Designing a minibinder against the regulator of nucleoside diphosphate kinase

A phenylalanine on a helix, surrounded by acidic side chains, marks this site on the regulator of nucleoside diphosphate kinase from Sphaerotilaceae. The starting design is a helical minibinder of 72 residues. Computation, not experiment, supplies every structure and binding outcome here.

Target, possibly a single domain of the protein: MEVLAQERLLTGLDHARLSSLLFKPRFAASLPAGLAETARELLDFARVVDATQVDPDIVTMRSRVIVERPGIGEINLCLVYPSEADPDSGCISVLTPLGLSLLGARVGQVITWTGPDQREHSAKVLRMVYQPESAGDYAV

Starting binder: MPLGVSPEEFLRRMARAVREGRRISREAFRDLAWIFVKIGKPEYRLRVIRIYKGMNKRDKKLFLKLLRELKR

This is the structural model for those sequences.
């Protein structure tokens, strides 16, 4: 439940798409306990910015970032919608504890989440590899 | 929604009321939401979030409803 520890900045498109998905009651009910509520709180309190104005250091949907995990090292991750998840390529669903902790985070931030083992995990967002908005890819 | 006091003073009073478990009027929740949405300064938004996290479950649900209504 650390998604509210800092202000999250989301583009209007990302906010709208995620809101639309969570509005579907059957989809929301299919998520692990508490996850839909956590995602809705993130959306309720997020600052929505224009995609042309978003800071290039902010993790947006379909961004690829390098994170540093204590004891593990650097991991390359891409933040995607659930239907696009592919762990082998590092594409994680935004509707997971890790994914929600990453969405709207800034490079340099430490993110935390509860893993499936019920333990708290953390990572530092080291650098942005690809942010669609800074590359001019506003239609992804 | 006019506040009658400065946003800084209102936020201080709201934080105390929530911390002390005092009953909070619907109007006060609307003013809190108004600060978050309409004034929108980053420091004010963070203070509203901190106040929200201190609310009991019933008050959280009411506040989120009012916040969503204000945002349309």
């Amino acid at each position: 439940m650390e998604v509210l520890a800092q202000e999250r900045l989301l583009t209007g498109l990302d906010h709208a798409r995620l809101s639309s998905l969570l509005f579907k009651p059957r989809f929301a009910a299919s998520l692990p306990a508490g996850l839909a509520e956590t995602a809705r709180e993130l959306l309720d309190f997020a600052r929505v910015v224009d995609a042309t104005q978003v800071d290039p250091d902010i993790v947006t949907m379909r961004s690829r970032v390098i994170v540093e995990r204590p004891g593990i090292g650097e991991i390359n991750l891409c933040l995607v919608y659930p239907s696009e998840a592919d762990p082998d390529s590092g594409c994680i669903s935004v509707l997971t504890p890790l994914g929600l902790s990453l969405l709207g985070a800034r490079v340099g931030q430490v993110i935390t989440w509860t893993g499936p083992d019920q333990r708290e995990h953390s990572a530092k967002v080291l650098r942005m590899v690809y942010q669609p908005e800074s590359a001019g890819d506003y239609a992804v | 929604m006019p506040l009658g006091v400065s946003p800084e003073e209102f936020l201080r009073r709201m934080a105390r009321a929530v911390r002390e478990g005092r009953r909070i009027s619907r109007e006060a929740f609307r003013d809190l939401a108004w600060i978050f949405v309409k004034i929108g300064k980053p420091e004010y938004r963070l203070r509203v979030i901190r106040i929200y996290k201190g609310m009991n479950k019933r008050d959280k649900k009411l506040f989120l409803k009012l916040l969503r209504e204000l945002k349309r």

The phenylalanine is target F45. The target's E37, R40, E41 and D44 precede it, A46 and R47 follow, and L4, Q6 and E7 come from near the N-terminus. The binder meets this surface mainly with its third and fourth helices. Each candidate makes one substitution in the template, meaning the best design so far, and is compared with it.

Q: What does L67V do in the binder's fourth helix?

A: It is predicted to weaken binding. L67 rests against target D44 and F45, whereas with valine the model cannot place the binder reliably. Valine is shorter and less suited to helices, and either property could matter. Leucine stays.

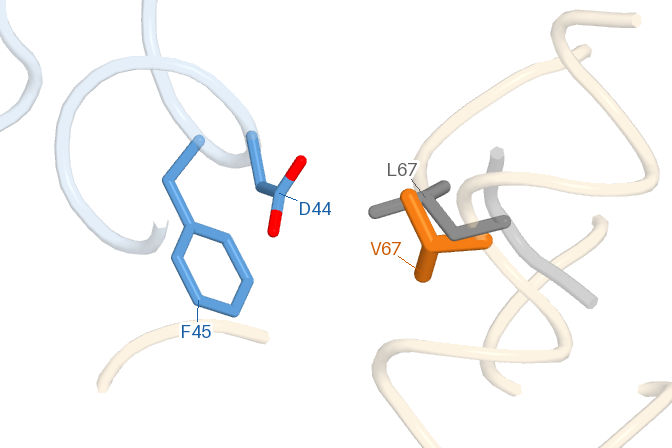
L67V beside target D44 and F45, with the old side chain in gray, the new one in orange and target residues in blue. In every panel, a dashed line is a polar contact in that particular model; the text goes by what most predictions agree on, which may be fewer bonds.

Q: How does K41I, in the loop before the binder's third helix, fare?

A: It is predicted to be neutral. Lysine and isoleucine both only graze target R47. Binder K53 loses contact with target L4, at no evident cost. The template is unchanged.

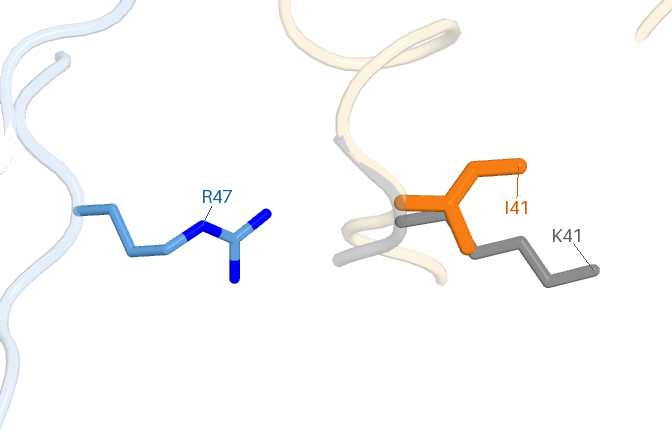
K41I near target R47.

Q: What happens with L67Q in the binder?

A: The candidate ranks worse. Leucine's contacts with target D44 and F45 give way to an uncertain binding arrangement. Glutamine is long enough but polar, and valine is nonpolar but short, so the position probably needs both reach and hydrophobicity. L67 remains.

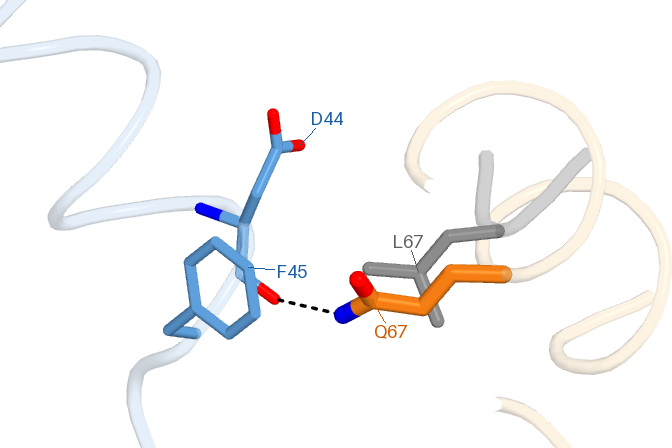
L67Q with target D44 and F45.

Q: What is the effect of L64R, in the binder's fourth helix?

A: It is predicted to strengthen binding. Leucine touches target D44 and F45. Arginine keeps those contacts, extends along R40 and E41, and forms salt bridges with E37 and D44. Its hydrocarbon stem can plausibly do leucine's job while its positive tip pairs with the acids. R64 enters the template.

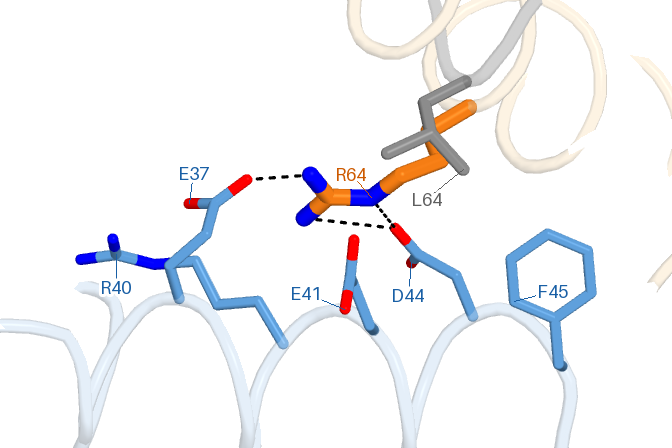
L64R among target E37, R40, E41, D44 and F45.

Q: And P42S, at the start of the binder's third helix?

A: This substitution is predicted to be beneficial. Proline only skims target E7 and R47, while serine hydrogen-bonds to both, and binder L46 settles against E7. A small side chain with a hydroxyl seems to suit this polar spot. S42 is carried forward.

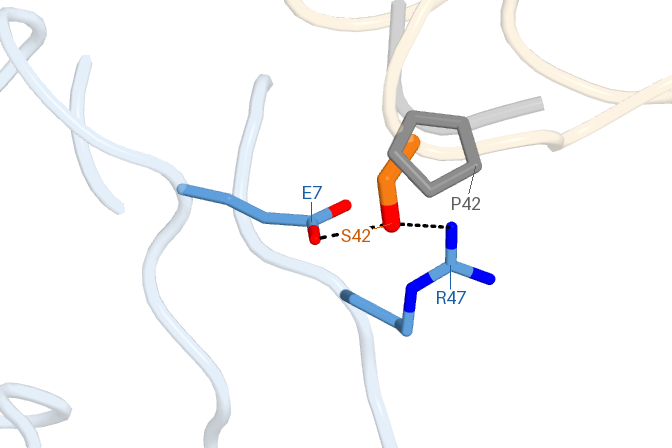
P42S next to target E7 and R47.

Q: How does the binder respond to R64E?

A: It is far less likely to bind, by the model. Arginine pairs with target E37 and D44 and lies against E41 and F45, but glutamate yields no dependable model of the complex. Repulsion from the target's acids is a likely cause. The template keeps R64.

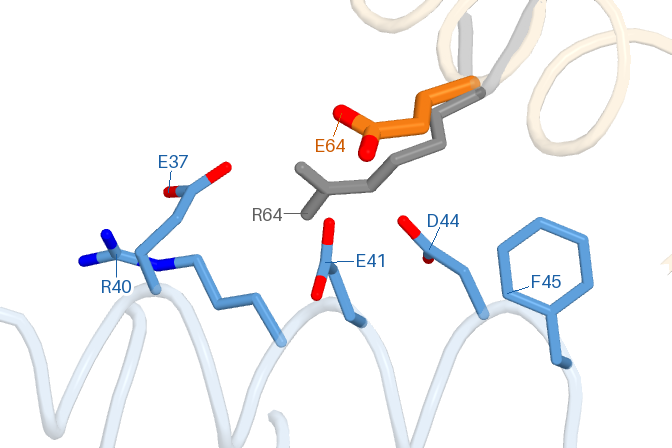
R64E, with the variant laid onto the earlier design's pose, near target E37, R40, E41, D44 and F45.

Q: What comes of I49R, in the binder's third helix?

A: The candidate ranks better. Arginine preserves isoleucine's contacts with target L4 and F45, and adds a hydrogen bond to the L4 backbone and a salt bridge with E7. Around E7, binder R45 fits more closely, while S42 loses its hydrogen bond and L46 its contact. The gain probably comes from reaching polar partners while still covering the nonpolar ones. R49 joins the template.

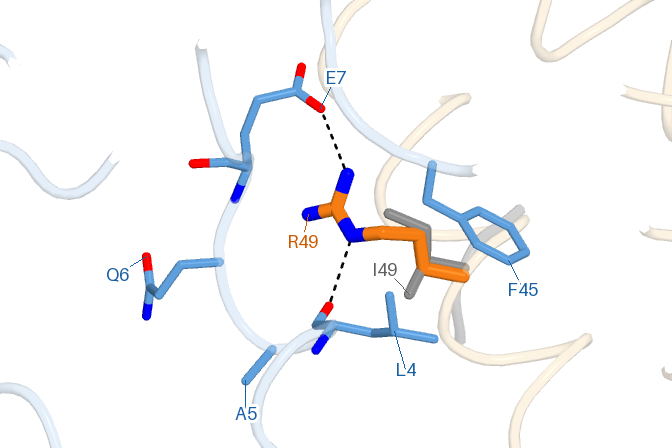
I49R with target L4, A5, Q6, E7 and F45.

Q: What does R45Q do in that same binder helix?

A: It is predicted to be strongly deleterious. Binder R45, despite lying near the like charge of target R47, forms a salt bridge with E7 and hydrogen-bonds to the backbone of target F45 and A46. Glutamine merely brushes E7 and R47. Binder R49 also loses its salt bridge with E7, and R64 its contact with target R40, though K71 gains a hydrogen bond to the A46 backbone. Arginine's length and charge appear to organize this region, and it stays.

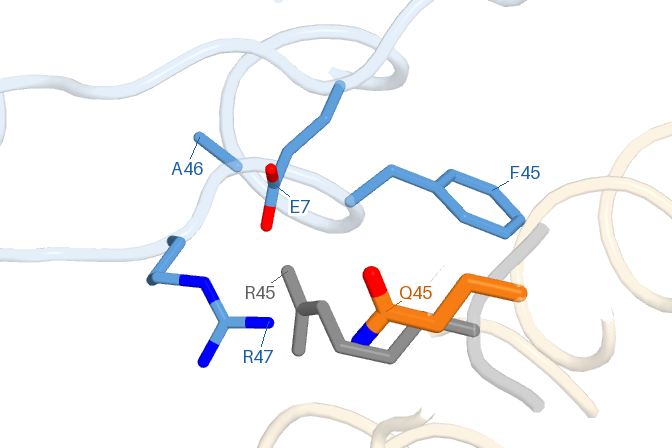
R45Q beside target E7, F45, A46 and R47.

Q: How does Y52F, in the binder's third helix, compare?

A: It ranks far worse. Tyrosine touches target L4, E41 and F45 and hydrogen-bonds to E41. Phenylalanine still meets E41 and F45, but loses that bond and the L4 contact. Binder R49 loses its hold on L4 and its close fit against E7, where S42 and L46 regain contact. The hydroxyl may therefore help position the whole helix. Y52 is retained.

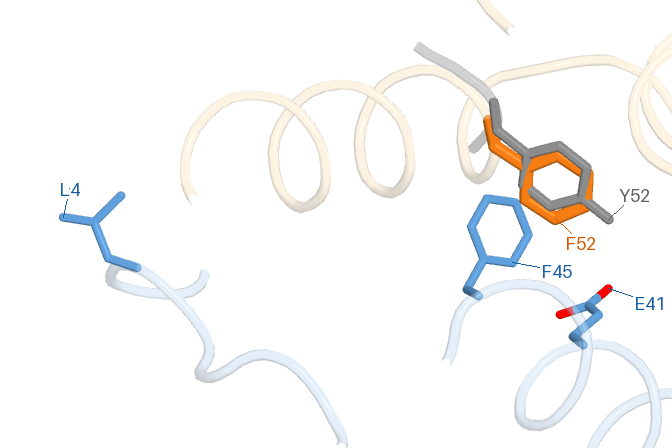
Y52F with target L4, E41 and F45.

Q: What about S6P, in a loop near the binder's N-terminus?

A: Predicted binding is about the same. Neither serine nor proline makes lasting contact with the target, so there is no interaction to gain or lose. The template keeps serine.

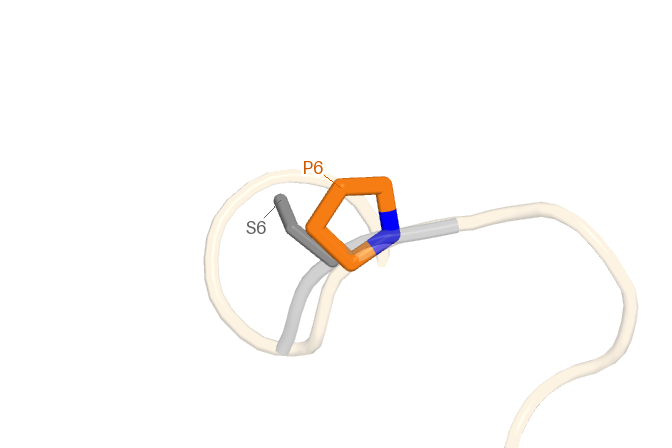
S6P, with no target residue close enough to be drawn.

Q: What follows from K71L, at the end of the binder's fourth helix?

A: The substitution is predicted to be neutral. Lysine hydrogen-bonds to the backbone of target D44, and leucine finds no consistent partner. That bond seems to contribute little, perhaps because a flexible terminal lysine is just as content in water. K71 stays.

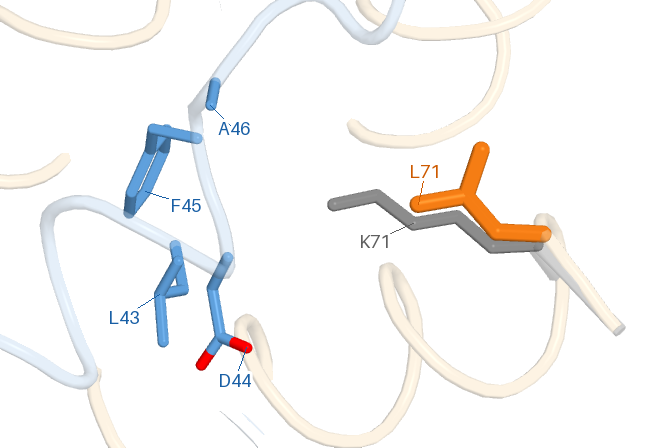
K71L near target L43, D44, F45 and A46.

Q: What is the outcome of S42Y in the binder?

A: It is predicted to weaken binding. In the current template, serine touches target E7 and R47 only lightly. Tyrosine presses against E7, but binder G40 loses its backbone hydrogen bond to R47, and binder R45 loses its close fit with E7 and its bond to the target F45 backbone. The large ring probably crowds these neighbors. Serine remains.

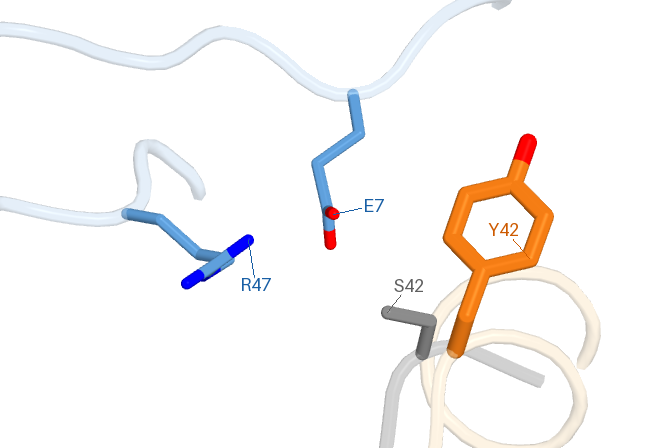
S42Y beside target E7 and R47.

Q: How does R64F fare in the binder?

A: By the model, it makes binding far less likely. Arginine's salt bridges with target E37 and D44 are no longer possible, and the binder's placement becomes uncertain. Lost charge may not be the whole reason, since leucine gives a defined interface here in the starting design. The rigid ring may also fit poorly. R64 is kept.

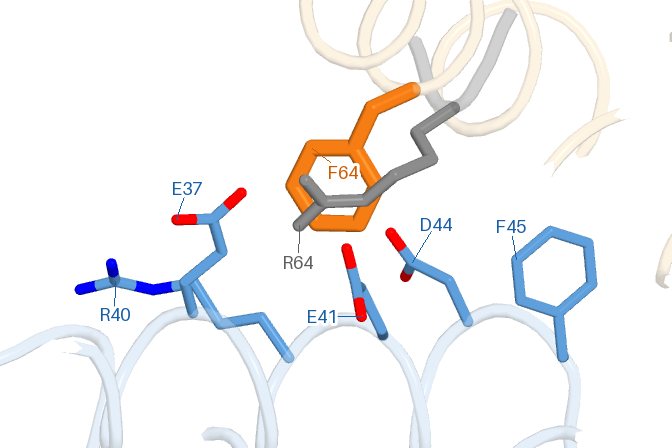
R64F among target E37, R40, E41, D44 and F45.

Q: What does R68P do in the binder's fourth helix?

A: A large weakening of binding is predicted. Arginine lies against target D44 and forms a salt bridge with it. Proline hardly reaches D44, although binder L67 gains contact there. Proline both removes the charge and tends to distort helices, and this candidate cannot separate those effects. R68 stays.

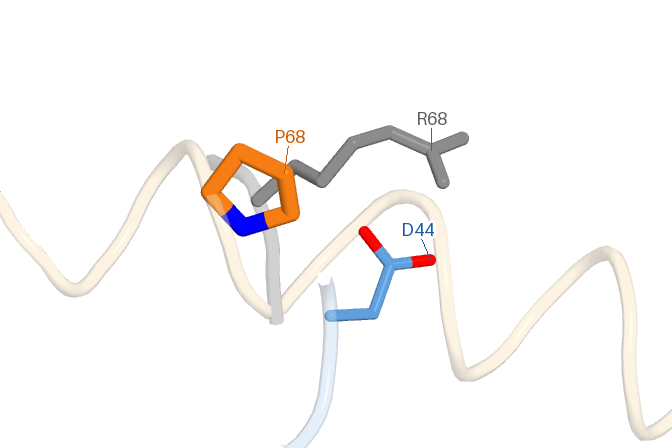
R68P next to target D44.

Q: And G40W, in the loop before the binder's third helix?

A: It ranks worse. The glycine backbone hydrogen-bonds to target R47, while tryptophan has no sustained contact with the target. A new bond from binder K71 to the target A46 backbone does not compensate. The loop may need a backbone shape that glycine adopts most easily. G40 remains.

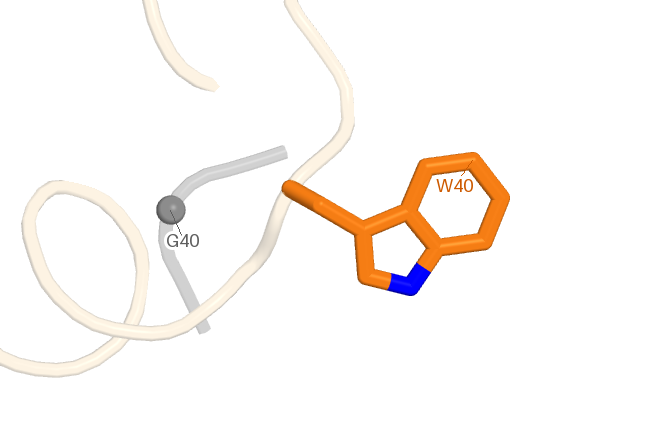
G40W, with no target residue near enough to be drawn.

Q: What happens with R64K in the binder?

A: It is predicted to be deleterious. Lysine keeps the positive charge but only grazes target E37, E41 and D44, without arginine's salt bridges or its contacts with R40 and F45. Together with leucine, glutamate and phenylalanine, this suggests that the position benefits from arginine's reach and broad, flat tip as well as its charge. The template is unchanged.

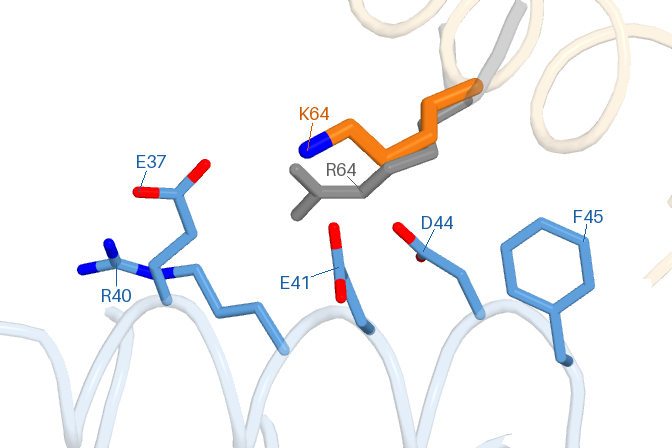
R64K with target E37, R40, E41, D44 and F45.

Q: What is the effect of F36M, in the binder's second helix?

A: The candidate ranks far worse. Both side chains touch target F45, so the direct contact does not explain the result. Elsewhere, binder R49 loses its hold on target L4 and its close fit against E7, while S42 and L46 return to E7. The stiff ring may seat the binder in a way that flexible methionine cannot. F36 is retained.

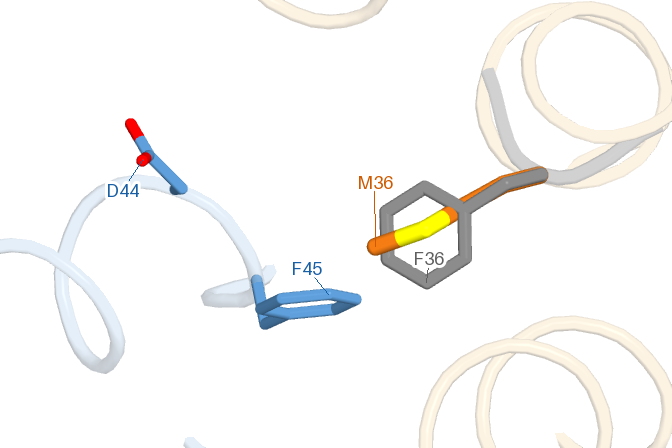
F36M near target D44 and F45.

Q: How does K41L compare, in the binder's loop?

A: It ranks about the same. Leucine, like lysine and isoleucine, has only glancing contact with target R47. This side chain seems to matter little at the interface, and lysine stays.

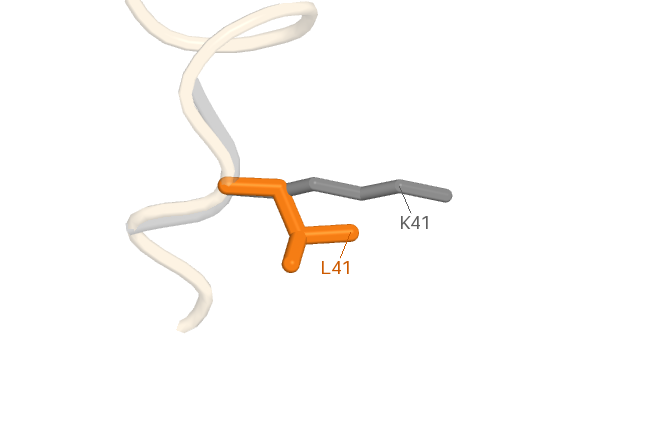
K41L, with no target residue within drawing range.

Q: What comes of Y52W in the binder?

A: It is predicted to weaken binding. Tryptophan touches target E41 and F45 but lacks tyrosine's hydrogen bond to E41 and its contact with L4. Binder R49 again slips from L4 and loosens against E7, as S42 bonds to E7 and L46 meets target Q6 and E7. Both alternative rings lose the same interactions, which suggests that tyrosine's hydroxyl matters more than ring size. Y52 remains.

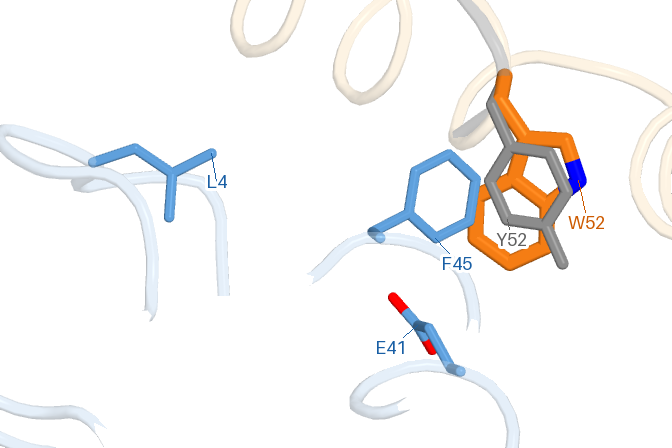
Y52W beside target L4, E41 and F45.

The best design overall combines L64R, P42S and I49R. It ranks far better than the starting binder, and its interface is predicted with confidence.

Final binder: MPLGVSPEEFLRRMARAVREGRRISREAFRDLAWIFVKIGKSEYRLRVRRIYKGMNKRDKKLFRKLLRELKR

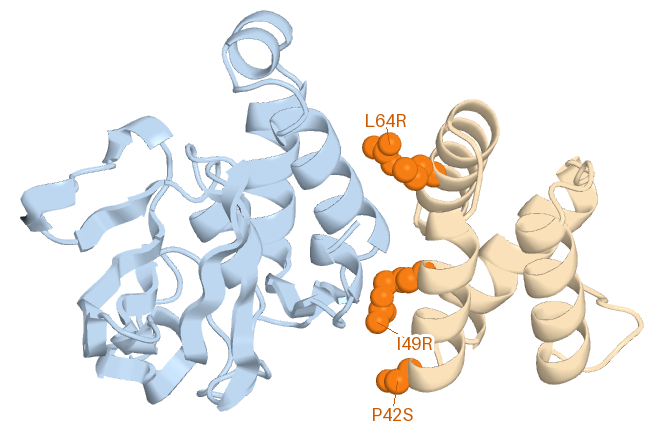
The whole final complex, with the target in pale blue, the binder in pale orange and the side chains that differ from the start as orange spheres.

For this target, the predictions favor a hydrophobic enclosure around F45, bordered by arginines. Binder F36, Y52, F63 and L67 surround the target's ring, together with R49 and R64. They favor phenylalanine at binder position 36, leucine at 67, and tyrosine at 52, where the hydroxyl reaches target E41. Binder F63 makes contact but is untested.

At the acidic border, the predictions favor arginine at binder positions 64 and 68 for target D44, with R64 also reaching E37. Arginines at binder positions 45 and 49 pair with target E7 and hydrogen-bond to the target's backbone. Near target R47, glycine is favored at binder position 40 and a small polar serine at 42. Binder positions 6, 41 and 71 appear indifferent to the substitutions tried.

The predictions argue against bulky rings at binder positions 40, 42 and 64, a negative charge at 64, proline at 68, and a shorter or polar side chain at 67. They also warn against assuming that similar residues are interchangeable here, since R64K, Y52F and F36M are all predicted to weaken binding.